Nanobody design against a DUF61 family protein

A tyrosine on a β-strand stood out at this site on the DUF61 family protein from a Candidatus Bathyarchaeota archaeon, where the other contact residues lay in helices and loops. Both the structures and the effects of substitutions on binding were computed, not measured.

Target sequence: MNEEETRALLDFCLSLRNSLDNLISRLAPIKSIAELQAKIPSELKDLLTFEEDSRFFYVKPHQILGSETFARLLDLIKSFSGEYISAGKASHFRVPRGA

Starting nanobody: EVQLVESGGGTVQPGGSLRLSCEVSGTFDSIINAGWDRQAPGKQRELVATIDSDGDTQYADSVKGRFAISRDKDKNTVYLEMNNLKPEDTAVYYCDVVYRPGGGLFRLHSWGQGTQVTVSS

Structure prediction before any mutation:
């Protein structure tokens, strides 16, 4: 299998895994900030501040993130059915809170 | 695979301005994030500025108010406008992108070869 075919297969596998992760997150939503933090690698957590309200957990970088670190965090947040909110100084990631 | 072609480096006097460009070419679906970092002689590589797919920007404290990152989605080019340059800004500046080569979730990270910026009196 050549490099192009390998990358296409990886892309399909990653998309399938993402779909499964999103389904799992809807079936078993994250219910506490401690649970969310446990799912985030420790090296990423050191760059982040966590907050919450009744609807969301908020994940906010407290320093500039390199491009790969940003992309890695974005993928991880999306696997929890979360999203990135682009709002200048108020930019952050958020994850839906389970009941 | 993508290629990053950097331009705009050079030598300027303190207080001067430069505009760095990083043209991203090759086969890819989308750019997730782009940025600039720099490395001065004898120092560790330092993040300077980043811009995400929505155009949101972040800066190192040392360059806030003096540098501006932007991109032109039509030309797949990332810019770094550097104003009020200081001798401590002297470094090799590296452009980088994180991109998706196809329409899925697989991603790659590519760097330019760097461009020298020298600020001397």
């Amino acid at each position: 299998m050549n490099e192009e075919e390998t990358r296409a297969l990886l892309d399909f596998c990653l998309s399938l895994r993402n779909s499964l992760d999103n389904l799992i997150s809807r079936l078993a939503p994250i219910k506490s900030i401690a649970e969310l933090q446990a799912k985030i690698p420790s090296e990423l957590k050191d760059l982040l501040t966590f907050e919450e309200d009744s609807r969301f957990f908020y994940v906010k970088p407290h320093q500039i993130l390199g491009s790969e670190t940003f992309a890695r965090l974005l993928d991880l947040i999306k696997s929890f059915s979360g999203e990135y909110i682009s709002a200048g100084k108020a930019s952050h990631f958020r994850v839906p809170r389970g009941a | 695979e993508v290629q990053l072609v950097e331009s705009g480096g050079g030598t300027v006097q303190p207080g001067g301005s430069l505009r760095l460009s990083c043209e991203v070419s090759g086969t890819f679906d989308s750019i997730i994030n782009a940025g600039w970092d720099r490395q001065a002689p004898g120092k560790q590589r330092e993040l300077v500025a980043t811009i995400d797919s929505d155009g949101d920007t972040q800066y190192a404290d040392s360059v806030k108010g003096r540098f501006a990152i932007s991109r032109d989605k039509d030309k797949n080019t990332v810019y770094l406008e550097m104003n009020n340059l200081k001798p401590e800004d002297t470094a090799v500046y590296y452009c980088d992108v994180v991109y998706r080569p196809g329409g899925g979730l697989f991603r790659l990270h590519s760097w330019g070869q760097g461009t020298q910026v020298t600020v001397s009196s």

Numbering ran sequentially along each chain, without an antibody scheme. In the starting model, the binder's CDR2 met that tyrosine, Y84, and nearby target residues S86 and I64. CDR1 lay against target S67, F70 and A71, while CDR3 reached from S67 to the helix bearing D11 and L14. Each mutant was made from the running best, initially this sequence, and compared with it.

1. N33F/D56Y/R107V/H109Y improved predicted binding and became the running best. Binder F33 kept contact with target S67 and F70 but lost the hydrogen bond to S67. Y56 exchanged hydrogen bonds to target Y84 and S91 for packing on G88, K89 and S91. V107 gave up salt bridges to target E68 and D75 and sat against A71 and L74, while Y109 rested more fully on S67 and E68. Broader nonpolar contact may have helped, but the pose also shifted, and no single substitution could be credited.

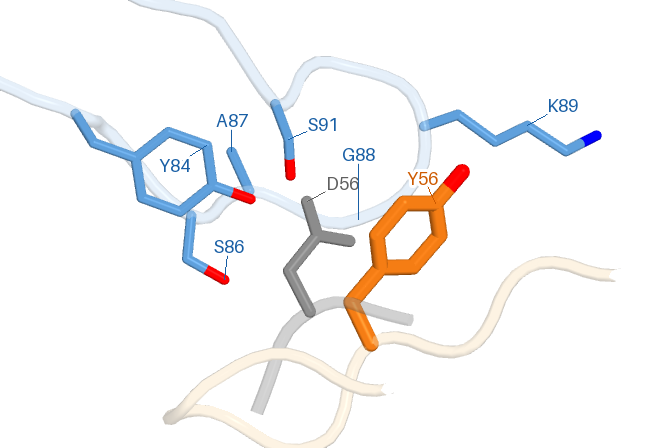
D56Y beside target Y84, S86, G88, K89 and S91, with the old side chain gray, the new one orange and target residues blue. Here and below, any dashes link polar atoms that lie close in one sampled model; only those that persist from model to model count as bonds in the text.

2. L105D, in CDR3, was expected to enhance affinity and was carried forward. The leucine had lain against polar target N18, whereas the aspartate packed on K78 and formed a salt bridge with it. Pairing opposite charges probably suited this spot better than a hydrophobic side chain did.

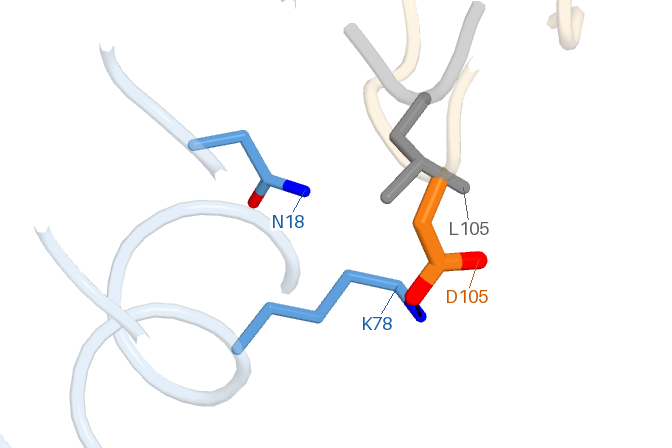
L105D with target N18 and K78.

3. I32A left predicted binding essentially unchanged and was not adopted. This CDR1 isoleucine had only grazed target L74, and alanine made no lasting contact, so there was apparently little to lose.

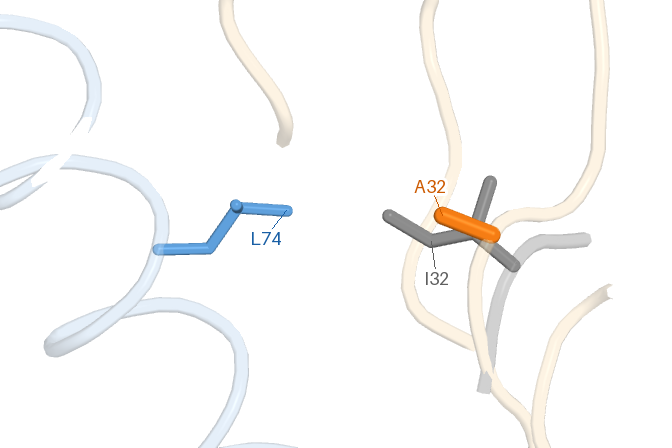
I32A near target L74.

4. F33M reduced predicted binding and was dropped. Methionine still met target F70 but no longer S67, and binder T50 lost target I64, although small contacts appeared elsewhere. A flat, rigid ring probably covered this patch better than a flexible chain.

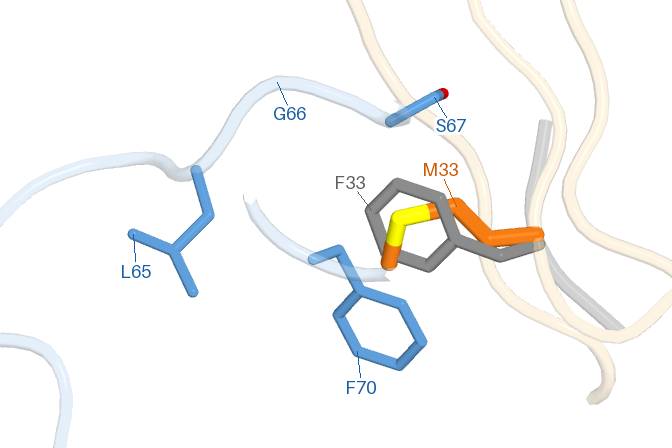
F33M with target L65, G66, S67 and F70.

5. D52S was predicted to be damaging, so the aspartate stayed. It had packed on target Y84 and hydrogen-bonded to both Y84 and S86, while serine scarcely reached Y84. The shorter side chain seemed unable to bridge the two hydroxyls.

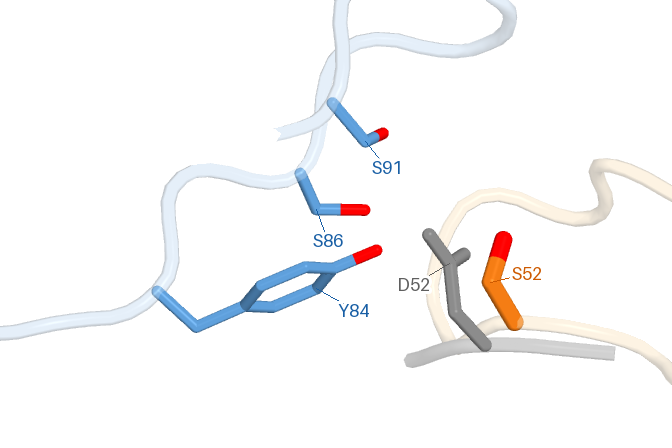
D52S with target Y84, S86 and S91.

6. Y56D, a return to the starting residue, was expected to reduce affinity and was set aside. The aspartate hydrogen-bonded to target S86 and the G88 backbone and still touched G88, but lost K89. These polar bonds apparently did not replace a ring lying along the loop.

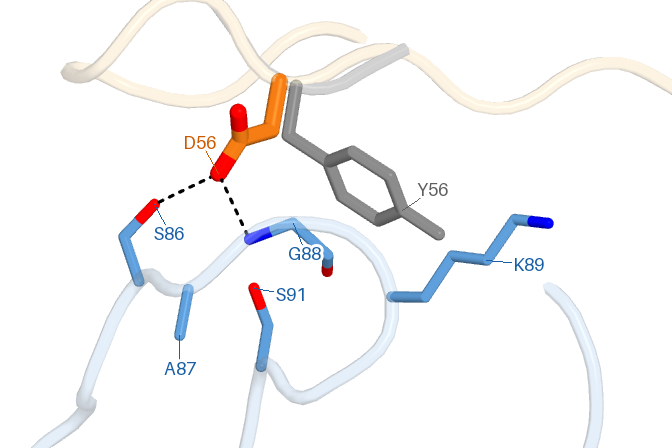
Y56D beside the target loop from S86 to S91.

7. With Y56K, predicted binding fell sharply, and the tyrosine was again retained. Lysine also packed on target G88 and bonded to its backbone while losing K89. Placing a positive charge near K89 might explain why it fared worse than aspartate.

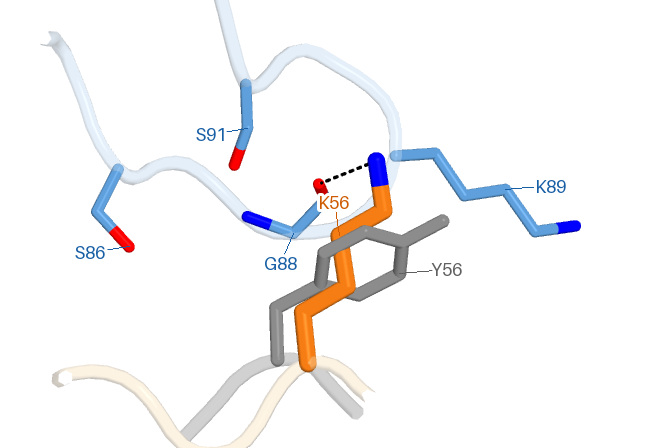
Y56K with target S86, G88, K89 and S91.

8. Y56K/Y59V/V98F/F106R was predicted to be severely damaging and was discarded. No reliable pose emerged, so new contacts could not be read. Previously, binder Y59 had brushed target I64, V98 had sat against S67 and A71, and F106 had covered D11, L14 and S15. Y56K was already very costly alone, leaving the other effects unresolved.

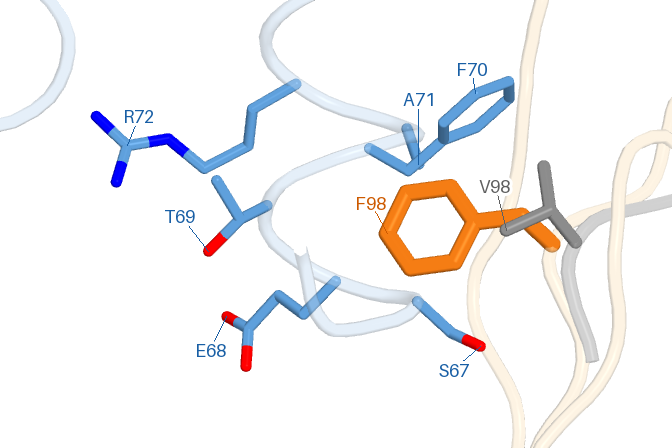
V98F laid onto the earlier pose, with target residues S67 to R72.

9. D54G improved predicted binding, giving a new running best. The aspartate had leaned on target S86, whereas glycine hydrogen-bonded to it through the backbone. Glycine's flexibility may have let CDR2 settle more comfortably, and removing a charge close to binder D52 may also have helped.

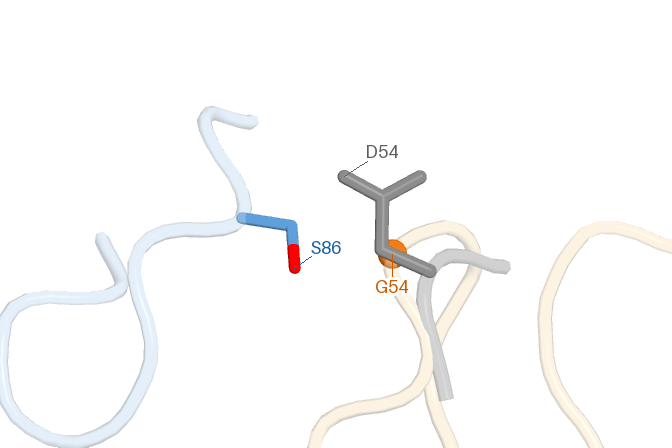
D54G beside target S86.

10. F33N/G54D/Y56D/Y109F greatly reduced predicted binding and was not kept. The binder could not be placed with confidence. The mutant restored the starting residues at 33, 54 and 56, which faced target F70, S86 and the G88 loop, and removed a hydroxyl near S67 and E68. Single mutants had already favored G54 and Y56 over aspartate, so Y109F could not be judged separately.

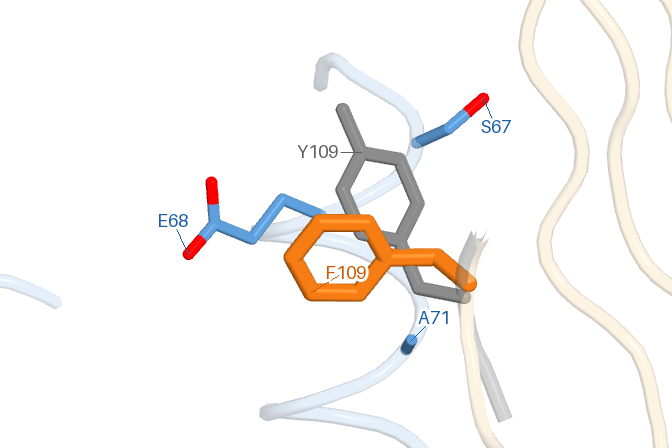
Y109F laid onto the earlier pose, with target S67, E68 and A71.

11. G104S was predicted to be tolerated, without a gain, and the running best stood. The CDR3 glycine had made no persistent contact, while serine touched target S15. Binder G103 and F106 lost their hold on S15, and D105 its packing on K78, suggesting a roughly even trade.

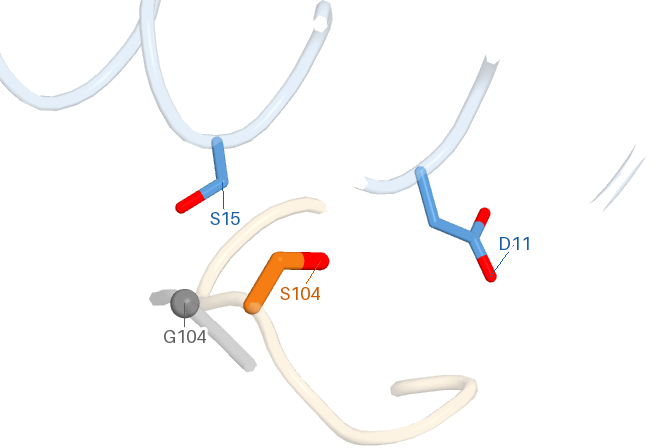
G104S with target D11 and S15.

12. G35N/Y56L/F106L/Y109H was expected to reduce affinity substantially and was dropped. Binder N35 hydrogen-bonded to target S67, which glycine had hardly touched, while binder D96 lost its bond and packing there. L56 kept only target G88, and L106 kept L14 but lost D11 and S15. H109 still met S67 and E68. Both the smaller leucines and competition for S67 could have contributed.

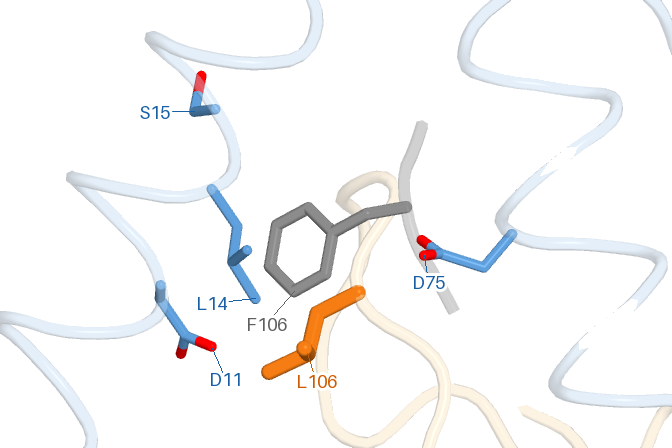
F106L with target D11, L14, S15 and D75.

13. For T50L/G54T/V98W/Y109K, predicted binding was much reduced, and none of the substitutions was retained. They altered the binder residues facing target I64, S86, S67/A71 and S67/E68, respectively. Tryptophan may have crowded the helix, but without a dependable pose the cause remained open.

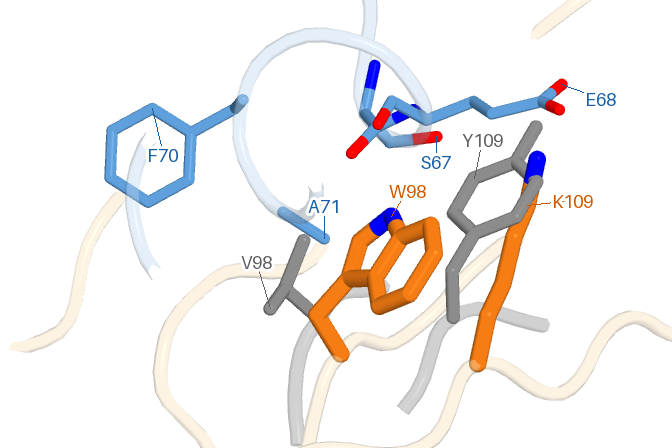
V98W/Y109K with target S67, E68, F70 and A71.

14. G35F was predicted to be highly damaging, so glycine remained. The ring added packing on target G66, S67 and F70, and binder F33 gained Y84. However, F33 lost S67, T50 lost I64, and D96 lost its hydrogen bond to S67. As with asparagine here, a side chain seemed to intrude on space needed for the D96–S67 pairing.

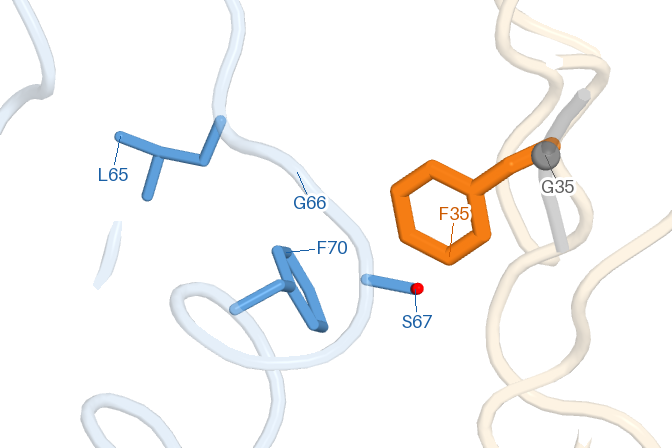
G35F with target L65, G66, S67 and F70.

15. S53D made no appreciable difference to predicted binding and was not taken up. The CDR2 serine had skimmed target Y84 and S86, and aspartate held no stable contact. Binder G54 also lost its backbone bond to S86, suggesting that this bond alone did not explain glycine's advantage.

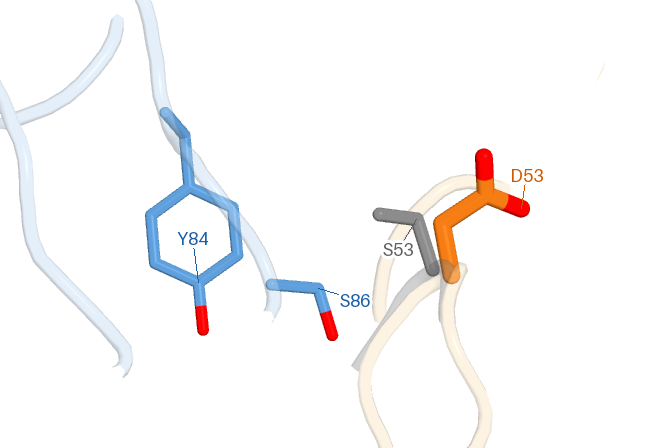
S53D near target Y84 and S86.

16. D52N/V98I/G103E/L108I was expected to lower affinity steeply and was discarded. Binder D52 had bonded to target Y84 and S86, V98 had met S67 and A71, the G103 backbone had bonded to S15, and L108 had rested on L14. Although mostly conservative, the substitutions yielded no trustworthy pose, and the loss could not be assigned.

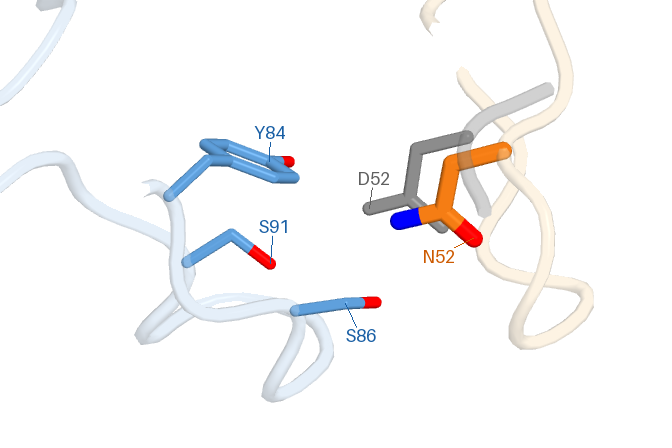
D52N laid onto the earlier pose, with target Y84, S86 and S91.

17. T57A left predicted binding about the same and was not carried forward. Neither side chain at this CDR2 position engaged the target consistently. Binder Y109 swapped packing on target S67 for a hydrogen bond to E68, with no evident net effect.

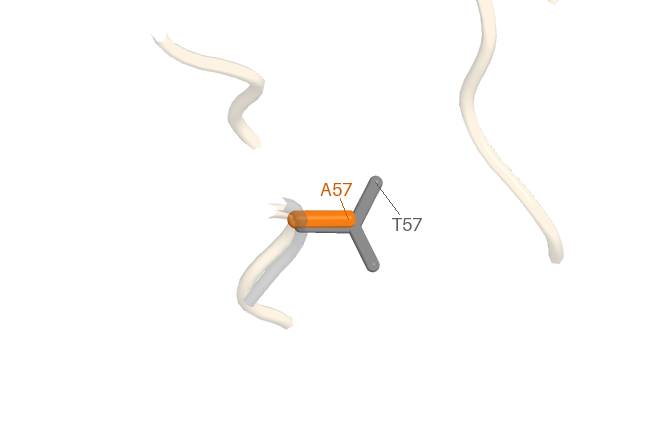
T57A, with no target residue close enough to be drawn.

The best design overall was mutant 9, carrying N33F/D54G/D56Y/L105D/R107V/H109Y. Its predicted binding was greatly improved over the start, although confidence in the modelled interface was only moderate.

Final nanobody: EVQLVESGGGTVQPGGSLRLSCEVSGTFDSIIFAGWDRQAPGKQRELVATIDSGGYTQYADSVKGRFAISRDKDKNTVYLEMNNLKPEDTAVYYCDVVYRPGGGDFVLYSWGQGTQVTVSS

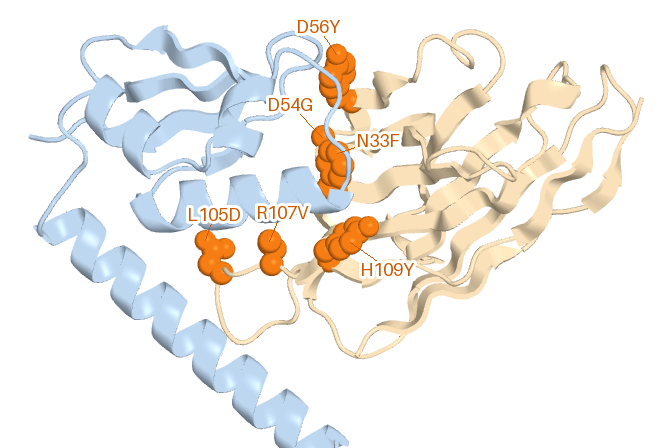
The final complex, with the target pale blue, the binder pale orange and side chains that differ from the start as orange spheres.

The predictions favored aromatic cover combined with a few well-placed polar groups. Single substitutions supported phenylalanine at binder 33 against target S67 and F70, tyrosine at 56 along G88 and K89, aspartate at 52 for Y84 and S86, flexible glycine at 54, and aspartate at 105 opposite K78. Binder D96 on target S67, nonpolar V98 and V107 around A71, F106 and L108 on L14, Y109 by E68, and L47, T50 and Q58 on I64 completed the main interface, though none was tested alone.

The models argued against bulk at binder 35, methionine at 33, serine at 52, and charged replacements at 56, especially lysine. Every combination that changed V98 fared badly, without isolating it as the cause. Positions 32, 53, 57 and 104 each tolerated the one substitution tried, while binder R100, left close to the like charge of target K78, remained untested.